# Reading a Nanobody Interface on a UPF0033 Domain

The surface in question is a helix, the neighbouring strand and the loops around them, on a UPF0033 domain-containing protein from Betaproteobacteria. It mixes leucines with acidic side chains and lysines, and our binder, a nanobody, covers it with both its CDR loops and its framework.

The target sequence: MANVTLDIRGVSCPGPILEAKKLLDGMNAGEVLHLISSCPGTPDDVRAWTRTTGLELVAMRETARHVYEFFVRKK

The starting nanobody: QVQLQESGGGLVQAGGSLRLSCAASGSLSSFDRIGWYRQAPGKEREFVAAIARDGNLVYRDSVKGRFTISRDNAKNTVYLQMNSLKPEDTAVYYCAAEDLYGYGSTFYWGQGTQVTVSS

The two are predicted to dock like this:
Amino acid sequence: MANVTLDIRGVSCPGPILEAKKLLDGMNAGEVLHLISSCPGTPDDVRAWTRTTGLELVAMRETARHVYEFFVRKK
Amino acid sequence: QVQLQESGGGLVQAGGSLRLSCAASGSLSSFDRIGWYRQAPGKEREFVAAIARDGNLVYRDSVKGRFTISRDNAKNTVYLQMNSLKPEDTAVYYCAAEDLYGYGSTFYWGQGTQVTVSS
């Protein structure tokens, strides 16, 4: 499903979103970024980010305590 | 302004290895991210690997475990060690740096080095 995986656990919010934005800038339209974060604010940040930018939030899951995973498609 | 020059490309049989180098005219530590992209004939240029200022490494999923990016700040050089090469890795490989002071996403590109993997 994902083309690139960014595992950025251990980084405080809003670091995960900032790094995800930079990485997506270098990716092609239609590609999917798999973002893995441990910061509890990340789910809200991702929802706001994708809503305001028009990116597609394909999926989001908390796969373990404080492990948040997101699949974001670049349009 | 920085200039980037790739080297180390060539022809290799499947399963083989190559090490690419990217030499920079300016300090690599001033960039937010530096990495590698590749473009096969008839395809869009695609992300391969990058190293961030803080040292965090990111790989395209299809190369993870086979490719390793590293940086030598003393030599102002970034490397891409490519192992277990496959014909689908055939492409021109470009070094790219993101400028810390760029407005938006400013990228500086090298000239590219050809990697050809034969079956």

Every structure and every effect on binding here comes from computation, not experiment. Numbering runs sequentially along each chain and follows no antibody scheme. The target residues we discuss are numbered 31 or below, and the binder's 32 or above.

At the start, the binder's Asp32 and Arg33 meet target Lys22, its Ser105 hydrogen-bonds to Asp25, and its Phe47 and Val58 rest on Leu23. Each variant is built from the best design so far, the incumbent, and judged against it.

## The strand edge

Binder Tyr59 only grazes target Val4 and Thr5. Does Tyr59Leu help or hurt? It helps predicted binding, and the variant becomes the incumbent. Leucine grazes the same residues, so the contacts do not explain the gain.

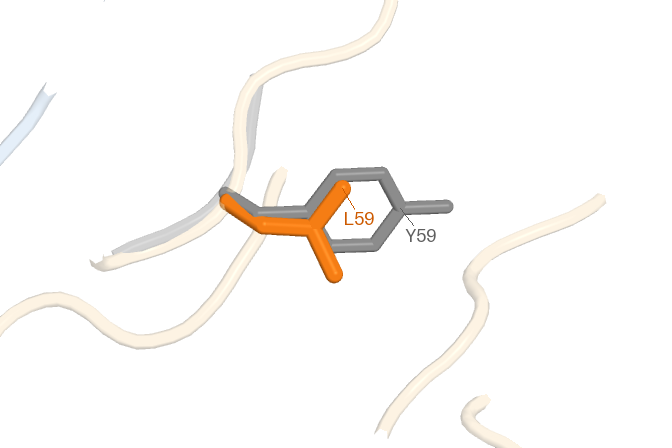
Tyr59Leu, with the old side chain gray and the new one orange; target residues, blue in close-ups, are too distant to appear here. Each close-up shows one of several predicted models, with close polar atoms joined by dashes; some don't hold up in repeat predictions, and the text doesn't count them.

## The charged face of the helix

In this incumbent, binder Arg33 forms a salt bridge with target Glu19, Leu59 skims the strand, Ser105 bonds to Asp25 and Phe107 lies on Gly26. If we can afford only improvements, does Arg33Leu/Leu59Ser/Ser105Thr/Phe107Lys qualify? It doesn't; predicted binding falls steeply. No reliable arrangement of the complex emerges. Giving up a salt bridge and an aromatic contact together may be too much, but we cannot single out a change.

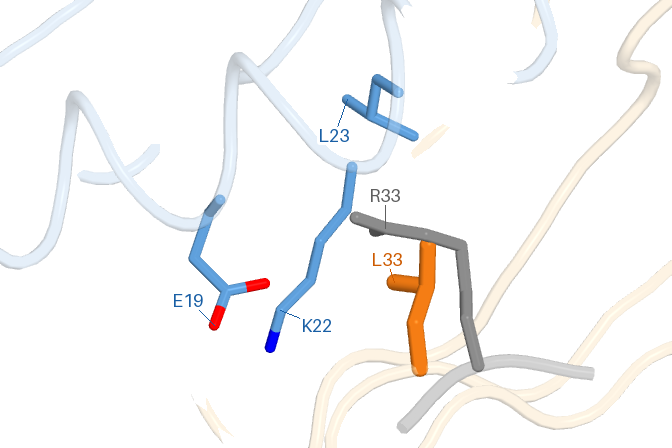
Arg33Leu beside target Glu19, Lys22 and Leu23.

Binder Glu98 leans on target Lys22, close to the similarly charged Asp25, while Arg33 pairs with Glu19. Does Arg33Leu/Glu98Leu outperform the incumbent? No, it is predicted to underperform by a wide margin. Again the binder cannot be placed with confidence. Perhaps the leucines remove polar interactions without supplying anything in their place.

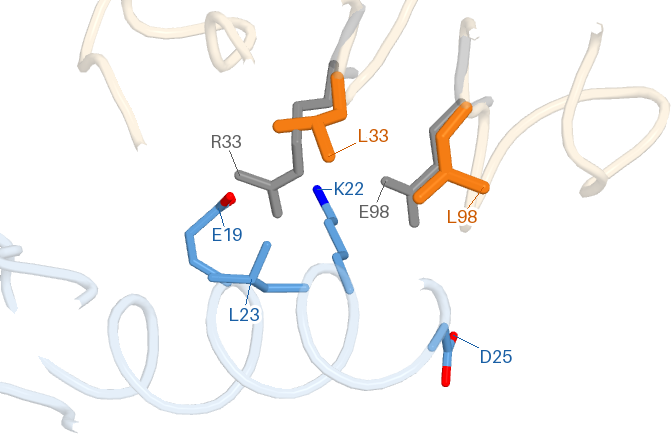
Arg33Leu/Glu98Leu laid onto the earlier pose, with target Glu19, Lys22, Leu23 and Asp25.

Now keep the charge of Glu98 but shorten its reach toward target Lys22. Is Glu98Asp a good idea or a bad one? Bad; modelled binding drops. Aspartate scarcely reaches Lys22, and binder Leu100 loses its contact with that lysine too. Thinner packing around the lysine is the likely cost.

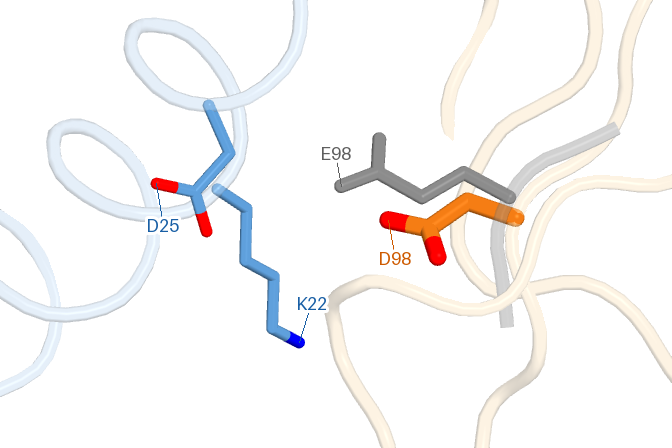
Glu98Asp with target Lys22 and Asp25.

Take the binder's Arg33 at Glu19, Leu59 at the strand edge and Glu98 at Lys22. Does Arg33Gly/Leu59Tyr/Glu98Gln help or hurt? It hurts predicted binding badly, and the Tyr59Leu design remains the incumbent. There is no trustworthy complex to inspect. Glycine has no side chain to replace the arginine's contact, which makes it a plausible but unproven culprit.

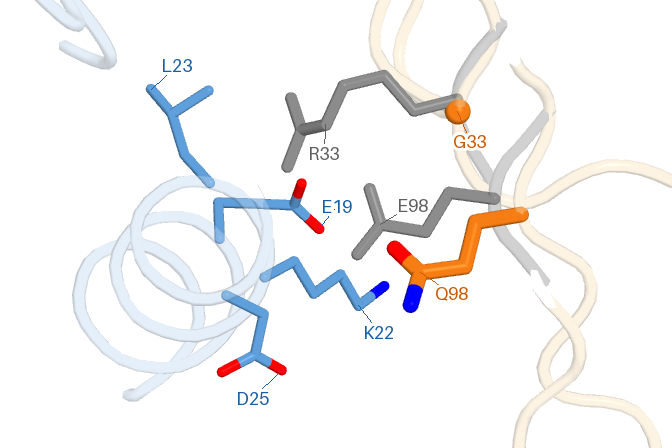
Glu98Gln and Arg33Gly overlaid on the earlier pose, near target Glu19, Lys22, Leu23 and Asp25.

## The loop after the strand, and CDR3 on the helix

Binder Asn56 brushes target Leu6, Asp7 and Ile8, and Leu100 sits against Lys22. Does Asn56Arg/Leu100Tyr earn a place on a budget reserved for gains? It does; predicted binding rises sharply, and both changes carry forward. Arg56 hydrogen-bonds to the backbone of Asp7 and lies against Ile8, while Tyr100 keeps the Lys22 contact. Arginine's longer reach is an appealing explanation, though the tyrosine may contribute as well.

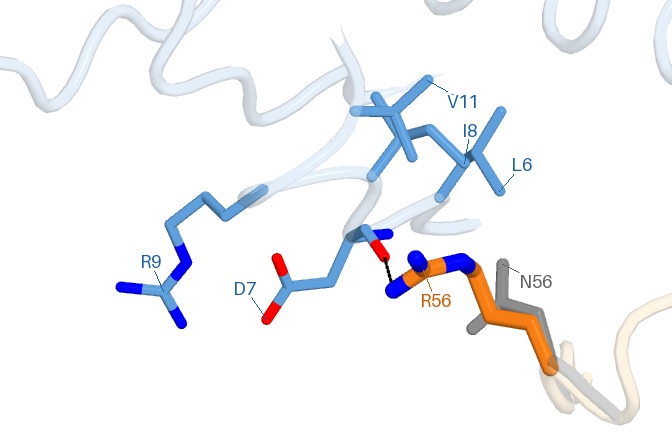
Asn56Arg alongside target Leu6, Asp7, Ile8, Arg9 and Val11.

Binder Asp54 has no lasting contact with the target, and Glu98 still lies by Lys22 and Asp25. Does Asp54Gly/Glu98Leu beat the new incumbent? No, its computed binding is far weaker. Leu98 still meets Lys22, and binder Arg33, Tyr37 and Glu44 gain contacts, but Ser105 loses its hydrogen bonds and packing with Asp25. That loss may outweigh any relief from removing an acid near another acid.

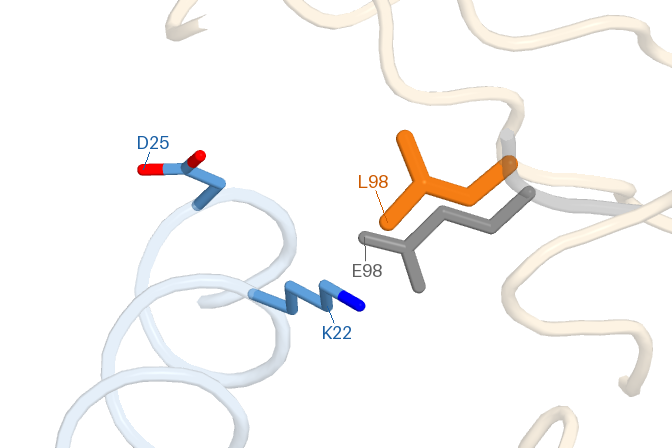
Glu98Leu next to target Lys22 and Asp25.

Glu98 and Tyr100 both press on target Lys22, while Leu59 hardly reaches the strand. Would Leu59Tyr/Glu98Gln/Tyr100Phe be a good idea? Yes; predicted affinity rises, and this becomes the incumbent. Gln98 hydrogen-bonds to the backbone of Lys22, Phe100 covers both Lys21 and Lys22, and Tyr59 stays peripheral. The amide plausibly removes repulsion from Asp25 while remaining polar, and the ring suits the lysines' hydrocarbon stems. We cannot divide the credit among the changes.

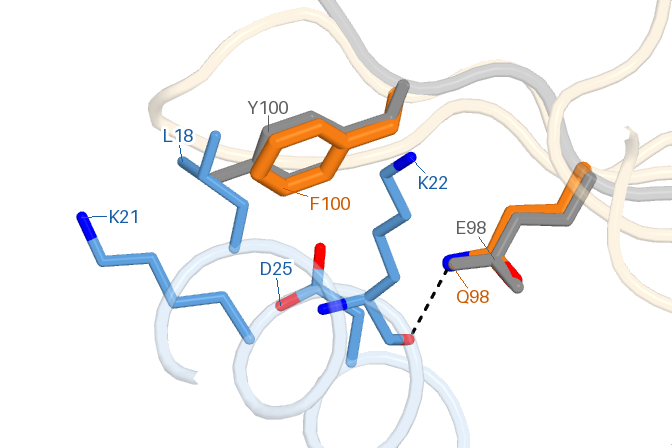
Tyr100Phe and Glu98Gln with target Leu18, Lys21, Lys22 and Asp25.

Binder Arg56 now touches target Ile8 and bonds to the backbone of Arg9, Phe100 spans the lysines, and Gly104 skims Asp25. Does Arg56Asn/Phe100Leu/Gly104Arg help or hurt? It hurts, by the prediction. Asn56 merely brushes the target, Leu100 keeps only Lys22, and Arg104 finds no steady partner. Gln98 gains packing on Lys22, but Ser105 loses its backbone hydrogen bond to Asp25. The smaller side chains at 56 and 100 probably cover too little.

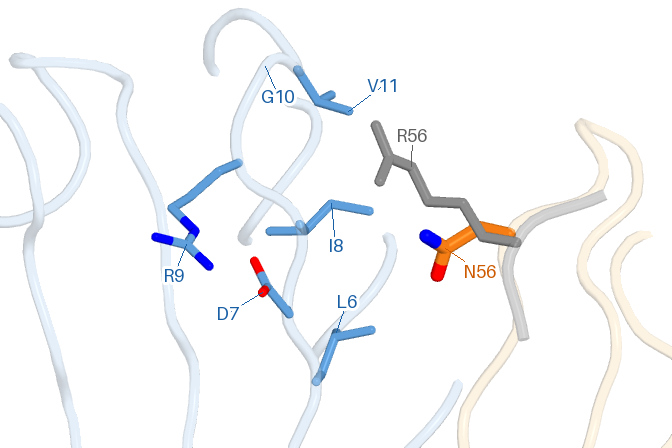
Arg56Asn beside the target stretch from Leu6 to Val11.

## Along the helix, from Glu19 to Asp25

Binder Asp32 forms a salt bridge with target Lys22, and Gln98 bonds to that lysine's backbone; Tyr59 and Gly104 make only glancing contact. If only stronger binders make the cut, does Asp32Thr/Tyr59Asn/Gln98Arg/Gly104Ser? No; expected binding goes down a long way. Arg98 keeps the backbone bond, and Asn59 and Ser104 remain marginal, but Thr32 lets go of the target. Arg33 also loses Glu19, and Phe100 loses Lys21. New backbone hydrogen bonds from binder Arg53 and Phe100 apparently cannot repay the lost salt bridges.

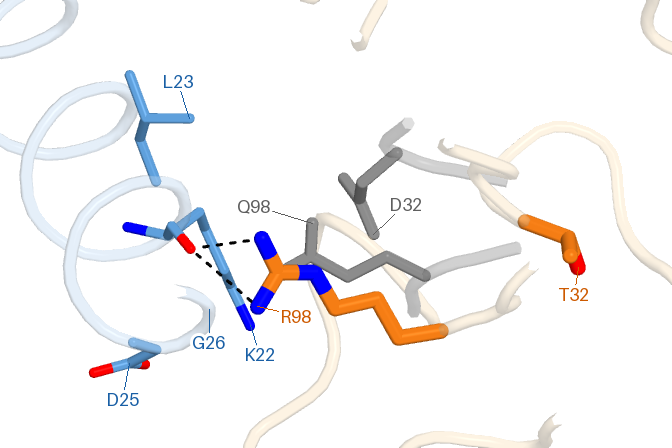
Gln98Arg and Asp32Thr with target Lys22, Leu23, Asp25 and Gly26.

The incumbent's Arg33 holds target Glu19 and Leu23, Val58 nestles against Leu6 and Leu23, and Ser105 grips Asp25, which Gly104 only skims. Does Arg33Trp/Val58Leu/Gly104Asn/Ser105Arg outperform it? No, it falls far short in modelled binding. The binder shifts: Trp33 and Arg105 just graze the target, Leu58 and Asn104 make no stable contact, and Asp32, Arg45 and Phe47 lose interactions. Every replacement is larger, so crowding may be responsible.

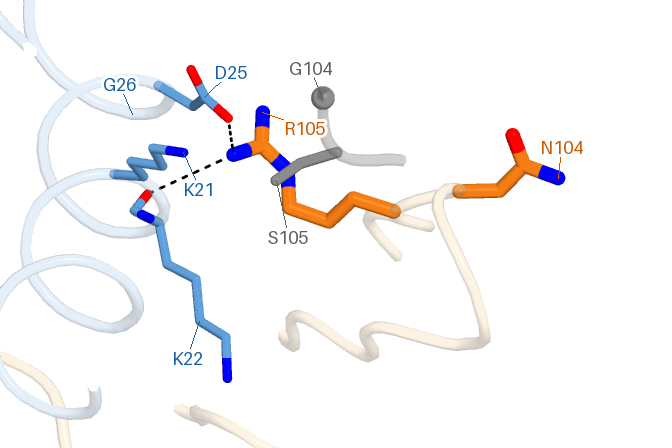
Ser105Arg and Gly104Asn near target Lys21, Lys22, Asp25 and Gly26.

Consider binder Asp32 on Lys22, Phe100 across both lysines, Gly102 just reaching Lys21 and Ser105 bonded to Asp25. Is Asp32Glu/Phe100Tyr/Gly102Asn/Ser105Asp a good move or a bad one? Bad; predicted binding drops heavily. Glu32 keeps the salt bridge but approaches target Glu19, and Asp105 puts a negative charge beside Asp25 in place of hydrogen bonds. Tyr100 and Asn102 both miss Lys21. Repulsion between acids is a likely part of the penalty.

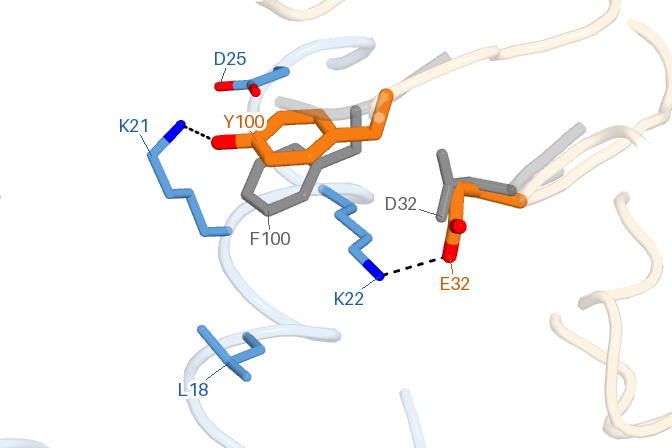
Phe100Tyr and Asp32Glu with target Leu18, Lys21, Lys22 and Asp25.

Binder Arg33, Arg56 and Gln98 each hydrogen-bond to the target's backbone, at Glu19, Arg9 and Lys22 respectively. Does Arg33Leu/Arg56Ile/Gln98Glu help or hurt? It hurts computed binding, so the incumbent stands. Leu33 rests on Lys22 and Leu23, Ile56 on Ile8, and Glu98 on Lys22, once more near Asp25. Packing alone seems a poor substitute for those hydrogen bonds and the Glu19 salt bridge.

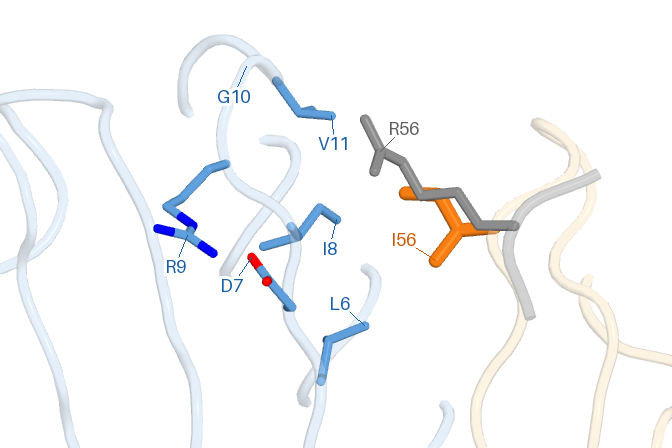
Arg56Ile beside target residues Leu6 through Val11.

## Between the helix and the strand

Binder Ala52 scarcely reaches target Glu19. With room only for improvements, does Ala52Tyr qualify? It doesn't; predicted binding is much weaker. The ring settles against Glu19 and Lys22, but Arg33 loses its salt bridge and hydrogen bond to Glu19, and Phe100 slips off Lys21. Tyrosine and arginine appear to compete for the same patch.

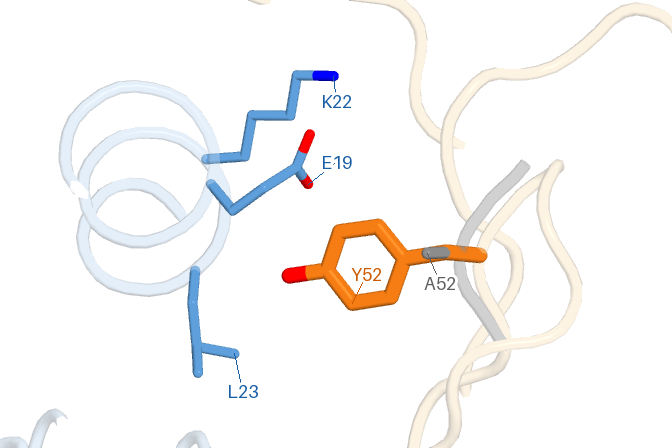
Ala52Tyr with target Glu19, Lys22 and Leu23.

Back in the incumbent, Arg33 holds target Glu19 and Leu23, Ala52 and Gly104 graze Glu19 and Asp25 respectively, and Asp99 has no steady contact. Does Arg33Leu/Ala52Tyr/Asp99Glu/Gly104Arg outperform it? Yes, it is predicted to bind better, and it takes over as incumbent.

Tyr52 now lies against Leu6, Glu19 and Lys22 and hydrogen-bonds to the backbone of Glu19, while Leu33 touches Lys22. Binder Tyr103 gains contacts with Leu18 and Lys21, although Ser105 loses its backbone bond to Asp25. Leucine probably leaves room for the ring to take over arginine's job. Glu99 and Arg104 make little or no contact, but we cannot exclude a contribution from them.

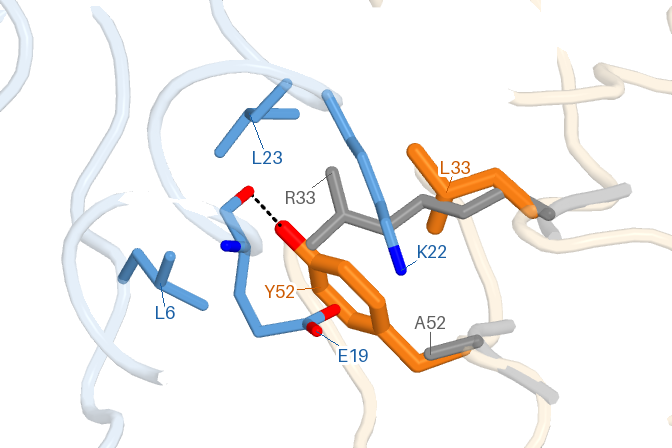
Ala52Tyr and Arg33Leu among target Leu6, Glu19, Lys22 and Leu23.

With binder Tyr52 linking the target's strand and helix, and Phe100 on the lysines, is Tyr52Ala/Phe100Leu a good idea? No; modelled affinity falls sharply. The nanobody sits in a different orientation, with Ala52 hardly touching Glu19 and Leu100 moved to Leu23, Gly26 and Met27. Together, the rings seem to help fix the binder's position.

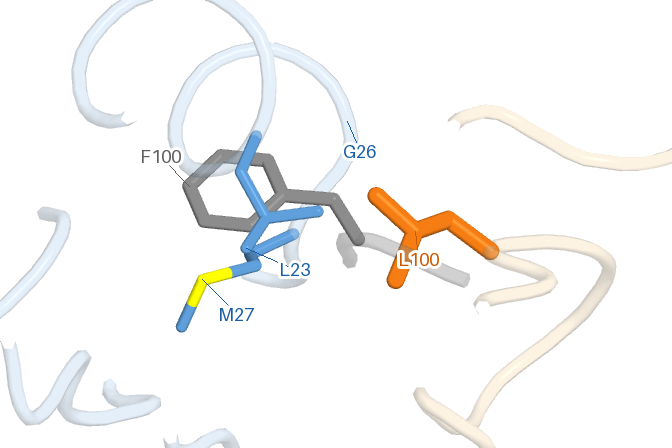
Phe100Leu, with the old binder laid onto the new pose, near target Leu23, Gly26 and Met27.

Suppose only Tyr52 changes, the residue that meets target Leu6, Glu19 and Lys22. Does Tyr52Leu help or hurt? It hurts predicted binding severely. Leu52 only brushes Leu6 and Glu19, and binder Leu33, Val58 and Tyr103 lose packing on Lys22, Leu6 and Leu18 respectively. This isolates the tyrosine's importance in the incumbent, and suggests that its reach and hydroxyl matter more than hydrophobicity alone.

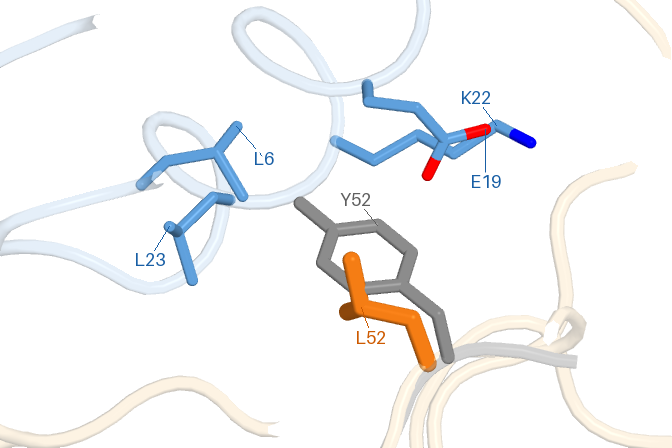
Tyr52Leu with target Leu6, Glu19, Lys22 and Leu23.

Binder Tyr52 and Val58 share target Leu6 and also touch the helix, where Phe100 covers Lys21 and Lys22. Does Tyr52Met/Val58Phe/Phe100Asp qualify as an improvement worth paying for? It doesn't; computed binding is far poorer. No dependable complex emerges, so there are no contacts to explain it. Losing the rings at 52 and 100 while adding bulk at 58 may spoil the fit.

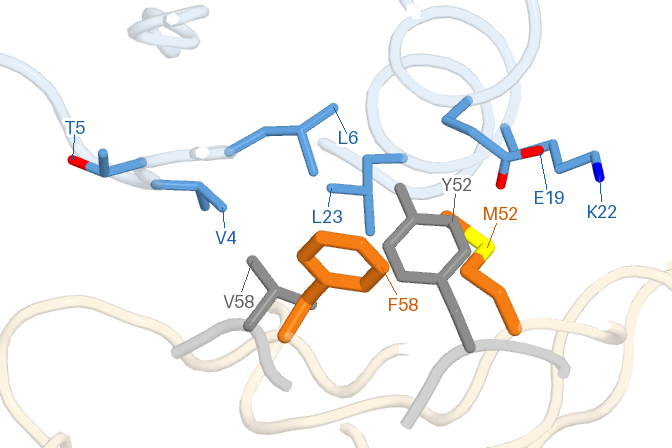
Tyr52Met and Val58Phe near target Val4, Thr5, Leu6, Glu19, Lys22 and Leu23.

## The whole interface

The best design carries Arg33Leu/Ala52Tyr/Asn56Arg/Glu98Gln/Asp99Glu/Leu100Phe/Gly104Arg, with position 59 back at tyrosine. It is predicted to bind far better than the starting nanobody, and its interface is modelled with confidence.

Its sequence: QVQLQESGGGLVQAGGSLRLSCAASGSLSSFDLIGWYRQAPGKEREFVAAIYRDGRLVYRDSVKGRFTISRDNAKNTVYLQMNSLKPEDTAVYYCAAQEFYGYRSTFYWGQGTQVTVSS

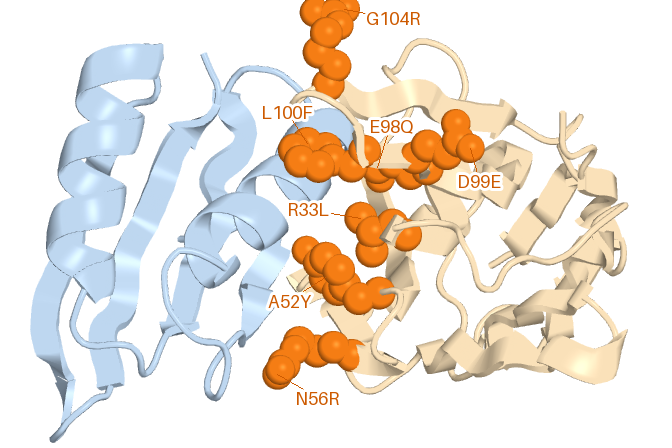
The final complex, with the target pale blue, the binder pale orange and side chains that differ from the start as orange spheres.

So what does this target want? The predictions favor surrounding its Lys22 with an aspartate at binder position 32 for the charge, a neutral glutamine at 98 for the backbone, and a phenylalanine at 100 that also covers Lys21. At target Glu19, they favor Tyr52 accompanied by Leu33; with alanine at 52, Arg33 appears to fill that role. They also favor a long hydrogen-bond donor, arginine, at 56 for the target loop, and a small, polar serine at 105 for Asp25. Most of these preferences are inferred from changes made in groups.

Binder Phe47 and Val58 cover target Leu23, Asp61 bonds to Asn3 and Thr5, and Arg60 pairs with Glu31, though no variant tests those framework residues. The predictions argue against acids near target Glu19 or Asp25, against combining Tyr52 with Arg33, and against removing whichever residue holds Glu19 without supplying another.